The binder covers a mixed surface on an ABM domain-containing protein from the Terrabacteria group: a helical stretch rich in charged side chains, and neighbouring strands and loops where hydrophobic residues lie among further charges. The binder is an antibody Fv, with VH and VL each numbered sequentially along the chain shown. All structures and binding effects described here are model predictions, not experimental findings.

Target sequence: MYGTVARIRPKPGQEKAIVALQEEWSKTRKPKAKGAIAGYLYKLDKKPDEMVLVAVFQDKKTYMANADDPEQDRWYRRFRALLQADPVWEDGEVIAGG

Starting design: VH: QVQLQQSGAELVRPGTSVKISCKASGYSLTNFLIGWVKQRPGHGLEWIGDIDPGDVDSNYNEKFKGKATLTADTSSSTAYMQLSSLTSEDSAVYFCATKQQRHRYWGQGTTLTVSS VL: DIQMTQSSSSFSVSLGDRTTITCKASEDIDIYLAWFQQKPGNAPRLLISGSSSRATGVPSRFSGSGSGKDYTLSITSLQTEDVATYYCQQRYTDPFTFGGGTKLEIK

Here is the predicted structure of the unmutated complex.
């Protein structure tokens, strides 16, 4: 399994919109995104203006293929428009879990 | 692969306006945000703003509000930046670039010279 | 606006050597710093985002570090194609400001 832990900084007042867009991804994109396993969006206790996005795919190939998919580009455009800055992506292999 | 082709060099007089184009090929312009950057000799780089071509929504550096106007024509897959009330301070190279999840594709740059 | 300062305007470095380029922010920007490479006649190229995350296709001899106000770009095993001007950019808050650039030259 392969994925990312990404830090994101929403624009002020956009928390509900970010959550809605992530829920839309889960309903409409995830069934088409080959290899997509799990996604979690964290609201951070000590940095309330930041979120952490965790995404897990079957392997690096499916993870990268999603990032290069034109439908993912269109979803990301809408997502990025709600952010103050580019996400900070920390990509990696899942080496243990429950 | 996305390719961005910008319009050619411009030589214009002070007080006029210019419109620089940035045409996307390989993918639809609505797939990504388009950002614009100014580069003056000796002054480095300045971020001008971004446009969301799908929602026709722009976010500007406050310094460039009133100077730059970002638009997009999705039918021609082209983003535009209009610069108004030109002065010699507007002489620069201007770049457009995509803001995708993992990639940044840049146009080749457009040189603007404002000369009396 | 957050001011980004690159204290050196240029360096001359021998092939194969290691060099570092520094960038200082006027305010804490956490880790929201990017590094760009620009070769003469070309558009800028993103090297590093989030202080330390290499962009796709960037060789491992490029690395970034730092948090808060102080940031460093390191280039090891310097090669001829690394001759360029390097810019930092804060991406913490509008307007996203750039450093003045550091020109890297080969002795």
């Amino acid at each position: 399994m392969y994925g990312t832990v990404a830090r994101i900084r929403p624009k002020p007042g956009q928390e509900k919109a970010i959550v809605a867009l992530q829920e839309e991804w889960s309903k409409t994109r995830k069934p088409k995104a080959k290899g997509a396993i799990a996604g979690y969006l964290y609201k951070l206790d000590k940095k309330p203006d930041e979120m952490v996005l965790v995404a897990v795919f079957q392997d690096k190939k499916t993870y990268m293929a999603n990032a290069d998919d034109p439908e993912q580009d269109r979803w990301y455009r809408r997502f990025r428009a709600l952010l103050q800055a580019d996400p900070v992506w920390e990509d990696g292999e899942v080496i243990a879990g429950g | 692969q996305v390719q961005l082709q910008q319009s050619g060099a411009e030589l214009v007089r002070p007080g006029t306006s210019v419109k620089i184009s940035c045409k996307a090929s390989g993918y639809s312009l609505t797939n990504f945000l388009i950002g614009w950057v100014k580069q003056r000799p000796g002054h480095g780089l300045e971020w001008i703003g971004d446009i969301d071509p799908g929602d026709v929504d722009s976010n500007y550096n406050e310094k460039f509000k009133g100077k730059a106007t970002l638009t997009a024509d999705t039918s021609s897959s082209t983003a535009y930046m209009q610069l108004s009330s030109l002065t010699s301070e507007d002489s620069a190279v201007y770049f457009c670039a995509t803001k995708q999840q993992r990639h940044r594709y840049w146009g080749q740059g457009t040189t603007l010279t404002v000369s009396s | 606006d957050i001011q980004m300062t690159q204290s050196s305007s240029s360096f001359s470095v021998s092939l194969g050597d290691r060099t570092t380029i520094t960038c200082k922010a006027s305010e804490d920007i956490d880790i929201y710093l990017a590094w760009f490479q620009q070769k003469p006649g070309n558009a800028p190229r993103l090297l590093i985002s989030g202080s330390s995350s290499r962009a796709t296709g960037v060789p491992s001899r490029f690395s970034g570090s730092g948090s808060g106000k102080d940031y460093t770009l390191s280039i090891t095993s310097l090669q001829t194609e690394d001759v360029a001007t390097y810019y930092c950019q804060q991406r913490y808050t509008d307007p996203f400001t750039f450093g003045g650039g550091t020109k890297l030259e080969i002795k």

Initially, VH meets mainly the target's helical residues from Ala67 to Arg80, with CDR-H3 also reaching Asp86, Trp89 and Asp91. VL lies over the region around target Arg7, Arg9 and Val88.

## Variant 1: VL 91

Once VL arginine 91 is changed to phenylalanine, the binder is predicted to bind more tightly. This CDR-L3 position trades a salt bridge with target Asp86 for packing against Asp86 and Val88, suggesting that covering this patch is worth more than pairing its charge. The edit is kept.

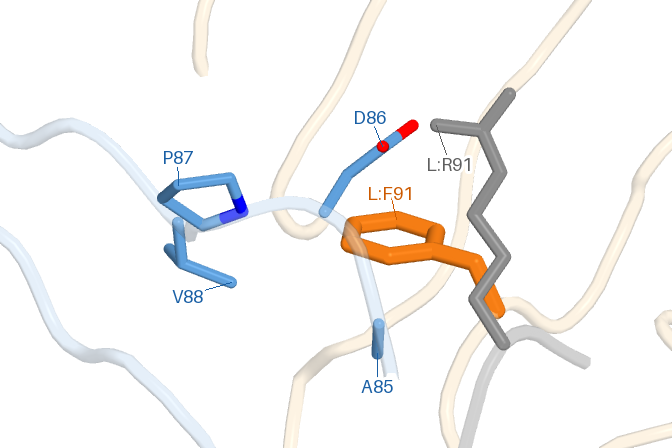
VL arginine 91 to phenylalanine beside target Ala85 to Val88, with the old side chain gray, the new one orange and target residues blue. Throughout, dashed lines are the polar contacts of just the one model drawn; the text goes by what most predictions agree on, which may be fewer bonds.

## Variant 2: VH 31

The predicted outcome of VH asparagine 31 to tyrosine is an improvement. In CDR-H1, asparagine hydrogen-bonds to and rests against target Arg74. Tyrosine lies against both Pro70 and Arg74 and hydrogen-bonds to Glu71, so its longer reach plausibly engages more of the helix. This edit is also carried forward.

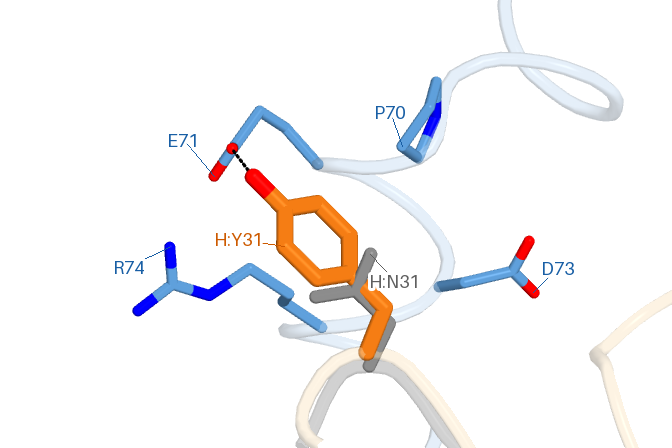
VH asparagine 31 to tyrosine, with target Pro70, Glu71, Asp73 and Arg74.

## Variant 3: VH 55 and VL 92

With VH aspartate 55 to tyrosine and VL tyrosine 92 to glutamate, predicted binding suffers. Either residue at VH 55 only grazes target Arg77. VL Glu92 keeps the backbone hydrogen bond to target Arg9 but loses the ring's packing there, and VL Asp30 loses its salt bridge to target Arg7. The two edits' effects cannot be separated, and neither is kept.

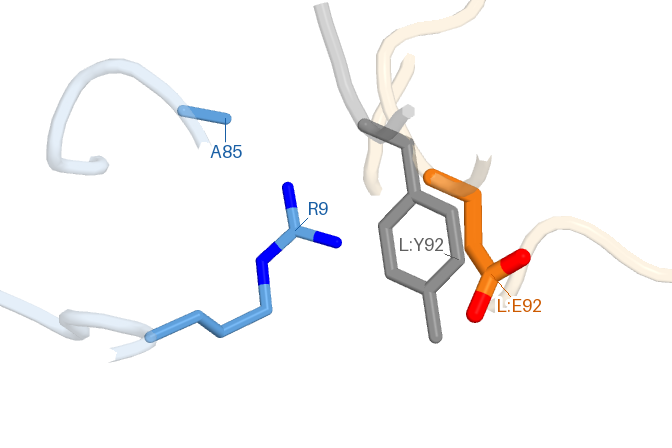
VL tyrosine 92 to glutamate, with target Arg9 and Ala85.

## Variant 4: VH 101

Against the best design so far, VH glutamine 101 to tyrosine roughly ties on predicted binding. Both residues pack against target Gln72, Tyr76 and Trp89 from CDR-H3. The ring adds Ala67 but gives up a hydrogen bond to Gln72, and VH Leu33 loses its packing on target Arg77. These changes may cancel, and glutamine stays.

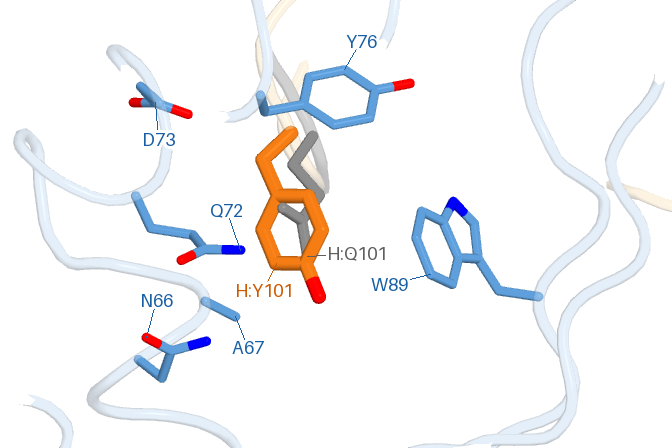
VH glutamine 101 to tyrosine, with target Ala67, Gln72, Tyr76 and Trp89.

## Variant 5: VH 55 and VL 32

Predicted binding under VH aspartate 55 to asparagine and VL tyrosine 32 to leucine is severely impaired. Beforehand, VH Asp55 only brushes target Arg77, while VL Tyr32 in CDR-L1 covers target Arg9 and Val88. The variant yields no reliable model of the complex, so lost aromatic packing is only a possible cause. Both edits are dropped.

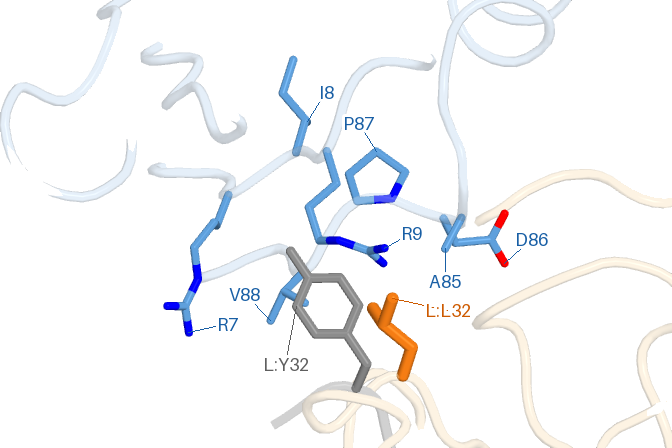
VL tyrosine 32 to leucine, with target Arg7, Arg9 and Val88.

## Variant 6: VH 54 and VH 99

Once VH glycine 54 and VH lysine 99 are both changed to aspartate, the binder is predicted to bind far more loosely. VH Asp54 turns a marginal contact with target Arg77 into a salt bridge. VH Asp99 pairs with target Arg80, where lysine faced a like charge, but lies near target Asp86. That repulsion, lost glycine flexibility or the loosening of VH Gln101 from target Gln72 and Asp73 may outweigh the new bridges. Neither edit is kept.

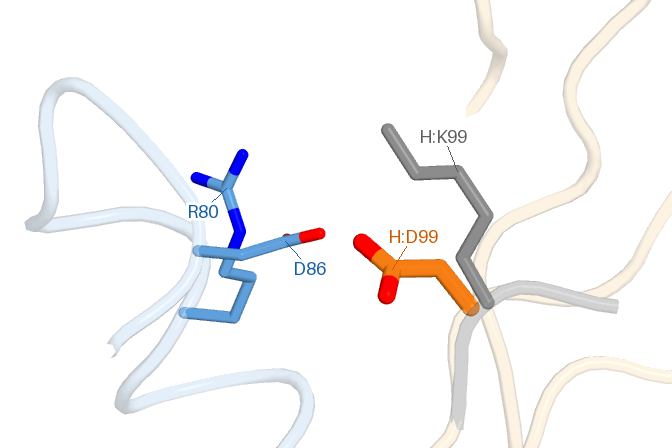
VH lysine 99 to aspartate, with target Arg80 and Asp86.

## Variant 7: VH 32

The computed outcome of VH phenylalanine 32 to glutamine is a loss of binding. Both residues scarcely reach target Arg77, so direct contacts do not explain it. Neighbouring VH Tyr31 loses its hydrogen bond to target Glu71, hinting that the ring helps position CDR-H1. Phenylalanine stays.

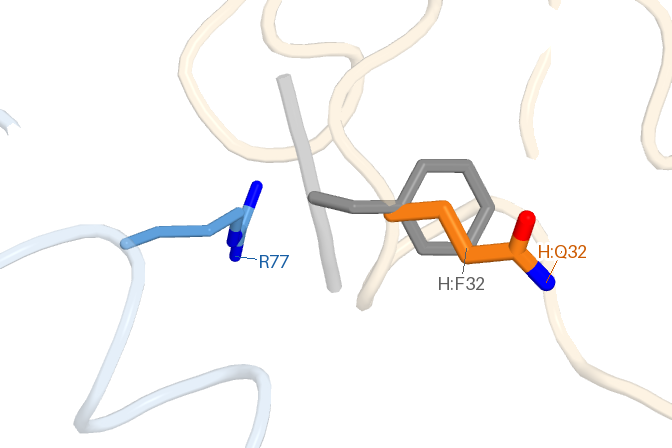
VH phenylalanine 32 to glutamine, with target Arg77.

## Variant 8: VL 91

With VL phenylalanine 91 to leucine, modelled binding suffers. Leucine only skims target Ala85 and Asp86, whereas phenylalanine packs against Asp86 and Val88. Hydrophobicity alone seems insufficient here without the ring's size and shape, and phenylalanine is retained.

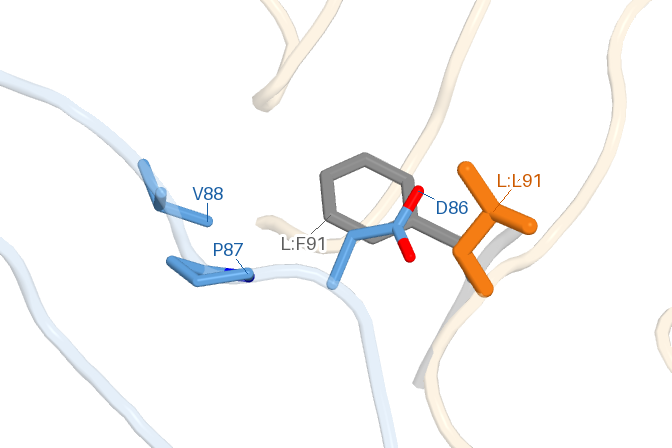
VL phenylalanine 91 to leucine, with target Asp86, Pro87 and Val88.

## Variant 9: VH 101

Against the best design so far, VH glutamine 101 to isoleucine is expected to bind about equally. Isoleucine gives up target Gln72 but preserves the packing on Tyr76 and Trp89 and the backbone hydrogen bond to Asp73. All three residues tried here share these contacts, which may explain the tolerance. The edit is not taken up.

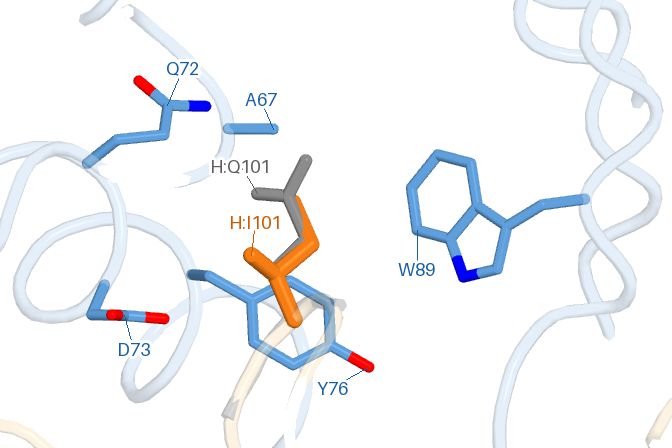
VH glutamine 101 to isoleucine, with target Gln72, Asp73, Tyr76 and Trp89.

## Variant 10: VH 27

Predicted binding under VH tyrosine 27 to aspartate is essentially preserved. Either side chain rests on target Pro70 from CDR-H1, so that contact apparently needs no ring in this design. Tyrosine remains.

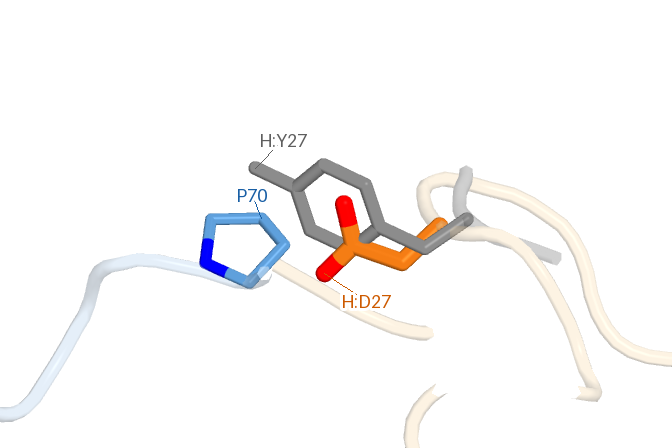
VH tyrosine 27 to aspartate, with target Pro70.

## Variant 11: VH 33 and VH 101

Once VH leucine 33 to phenylalanine and VH glutamine 101 to tyrosine are made together, the binder is predicted to bind more tightly. VH Phe33 keeps leucine's contact with target Arg77 and extends to Ala81. VH Tyr101 exchanges the hydrogen bond to target Gln72 for added packing on Ala67 and Asp73. Because the tyrosine alone tied in variant 4, the gain appears to need VH Phe33, whether by itself or in cooperation. Both edits are carried forward.

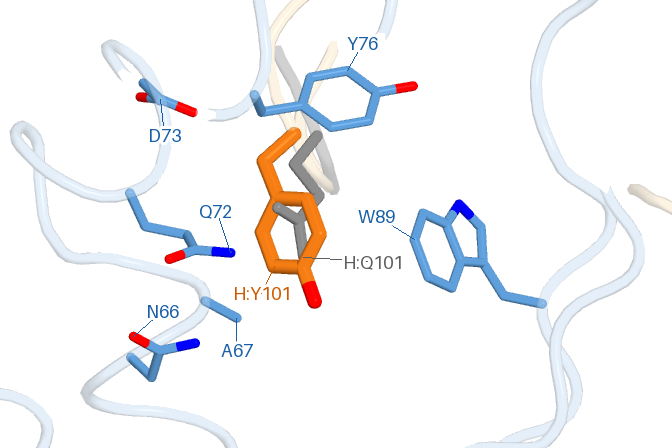
VH glutamine 101 to tyrosine, with target Ala67, Gln72, Asp73, Tyr76 and Trp89.

## Variant 12: VH 100 and VL 32

The predicted outcome of VH glutamine 100 to arginine with VL tyrosine 32 to phenylalanine is a loss of binding. VH Arg100 replaces a hydrogen bond to target Asp73 with a salt bridge, and VL Phe32 adds target Arg7 to the existing Arg9 and Val88 contacts. The cost may lie nearby, as VH Tyr31, VH Tyr101 and VL Ile31 lose interactions with target Glu71, Asp73 and Arg7, respectively. Both edits are set aside.

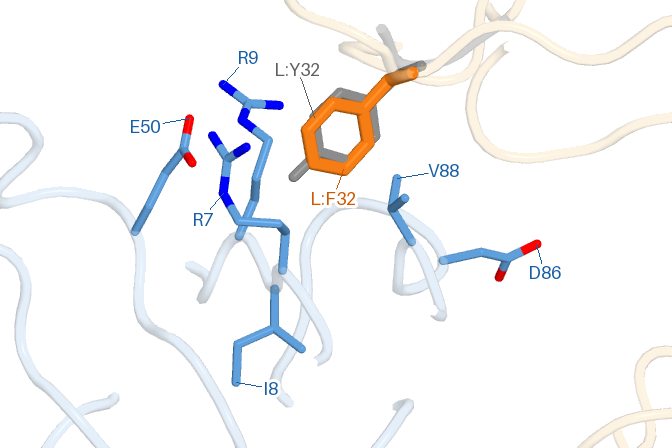
VL tyrosine 32 to phenylalanine, with target Arg7, Arg9 and Val88.

## Variant 13: VH 99

With VH lysine 99 to arginine, computed binding suffers. This CDR-H3 residue gains a salt bridge to target Asp86 but stays close to the like charge of Arg80, and VL Ile31 loses its packing on target Arg7. The bulkier group may fit poorly, although the contacts give no clear cause. Lysine stays.

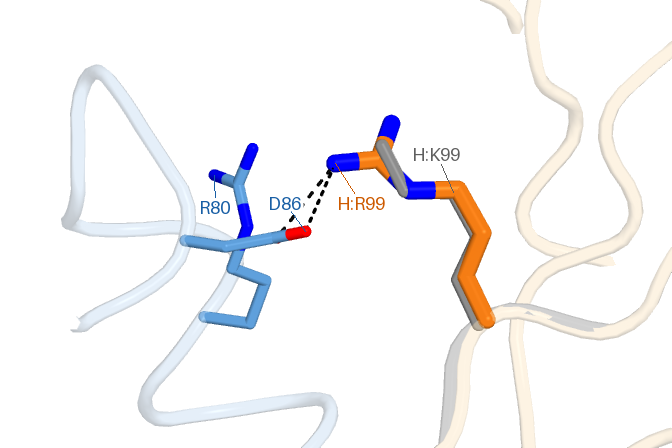
VH lysine 99 to arginine, with target Arg80 and Asp86.

## Variant 14: VH 27 and VL 96

Against the best design so far, VH tyrosine 27 to phenylalanine with VL phenylalanine 96 to leucine loses on predicted binding. VH Tyr27 by now packs against and hydrogen-bonds to target Asp73, whereas phenylalanine, lacking the hydroxyl, holds only Pro70. VL 96 goes from glancing contact with target Arg80, Gln84 and Ala85 to no stable contact. Either edit could be responsible, and neither is kept.

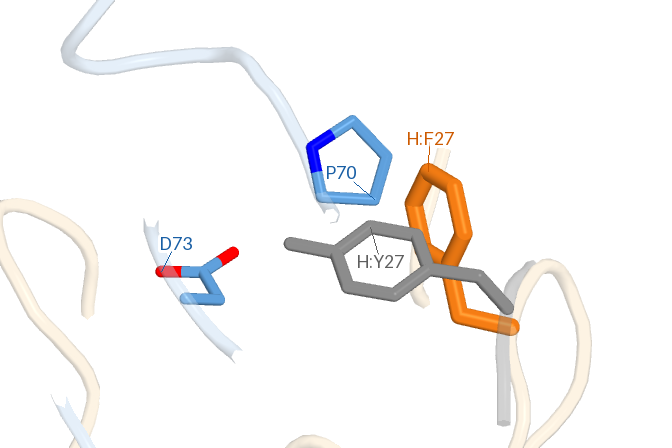
VH tyrosine 27 to phenylalanine, with target Pro70 and Asp73.

## Variant 15: VH 100

Predicted binding under VH glutamine 100 to arginine alone is impaired. Arginine again replaces the hydrogen bond to target Asp73 with a salt bridge, and also bonds to the Asp68 backbone, but VH Tyr27 loses its hydrogen bond to target Asp73. Here and in variant 12, arginine seems to displace other partners of that aspartate. Glutamine is retained.

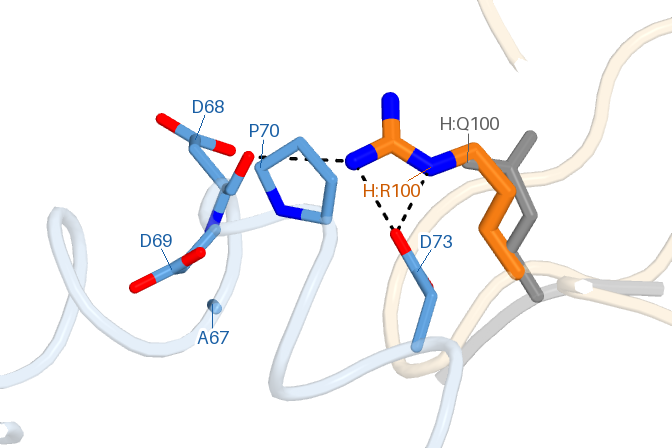
VH glutamine 100 to arginine, with target Asp68, Pro70 and Asp73.

## Variant 16: VH 102

Once VH arginine 102 is changed to lysine, the binder is expected to bind more loosely. Lysine keeps the salt bridge to target Asp91 and the packing on Ala67 and Trp89, but loses the hydrogen bond to Tyr63. The branched guanidinium group probably serves both polar partners better than a single amine can. Arginine stays.

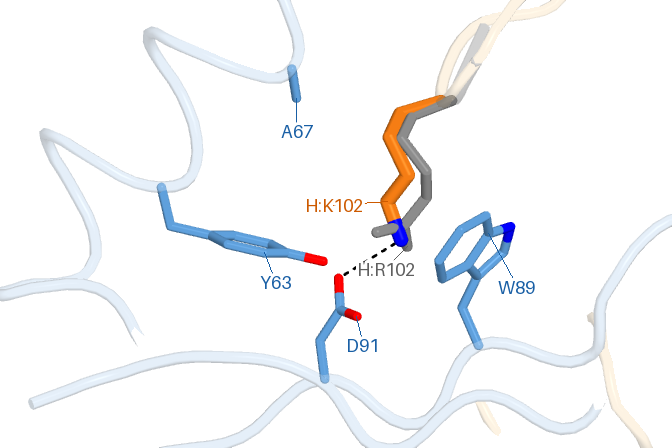
VH arginine 102 to lysine, with target Tyr63, Ala67, Trp89 and Asp91.

## Final design and target preferences

Variant 11 is the best overall, combining VL Phe91 with VH Tyr31, Phe33 and Tyr101. Its predicted binding is far better than that of the starting design, and its interface is modelled with confidence.

Final design: VH: QVQLQQSGAELVRPGTSVKISCKASGYSLTYFFIGWVKQRPGHGLEWIGDIDPGDVDSNYNEKFKGKATLTADTSSSTAYMQLSSLTSEDSAVYFCATKQYRHRYWGQGTTLTVSS VL: DIQMTQSSSSFSVSLGDRTTITCKASEDIDIYLAWFQQKPGNAPRLLISGSSSRATGVPSRFSGSGSGKDYTLSITSLQTEDVATYYCQQFYTDPFTFGGGTKLEIK

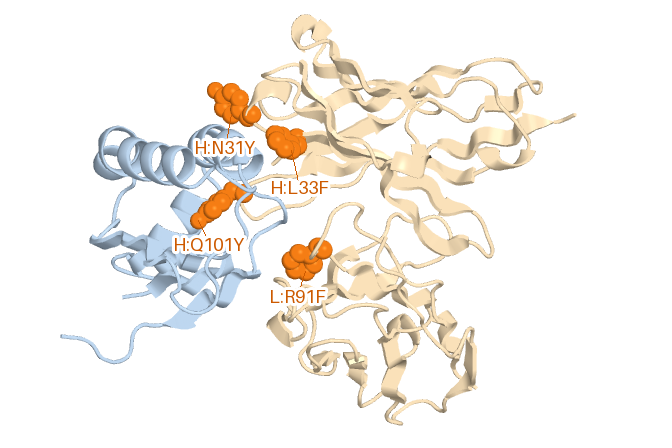
The whole final complex, with the target pale blue, the binder pale orange and side chains that differ from the start as orange spheres.

The predictions favor aromatic packing on this surface, even beside charged residues: phenylalanine at VL 91 over target Asp86 and Val88, tyrosine at VH 31 against target Pro70 and Arg74, and phenylalanine at VH 33 against target Arg77 and Ala81, in company with VH Tyr101. Edited alone, VH 101 tolerates different side chains that still cover target Tyr76 and Trp89.

Among polar contacts, they favor glutamine at VH 100 for target Asp73 and arginine at VH 102 for target Tyr63 and Asp91. They also support keeping VH Phe32 and Lys99 and, less certainly because the edits were paired, VL Tyr32 and Tyr92. They disfavor shrinking VL 91 to leucine and adding salt bridges at VH 99 or 100, where every variant that gained one is predicted to bind less well.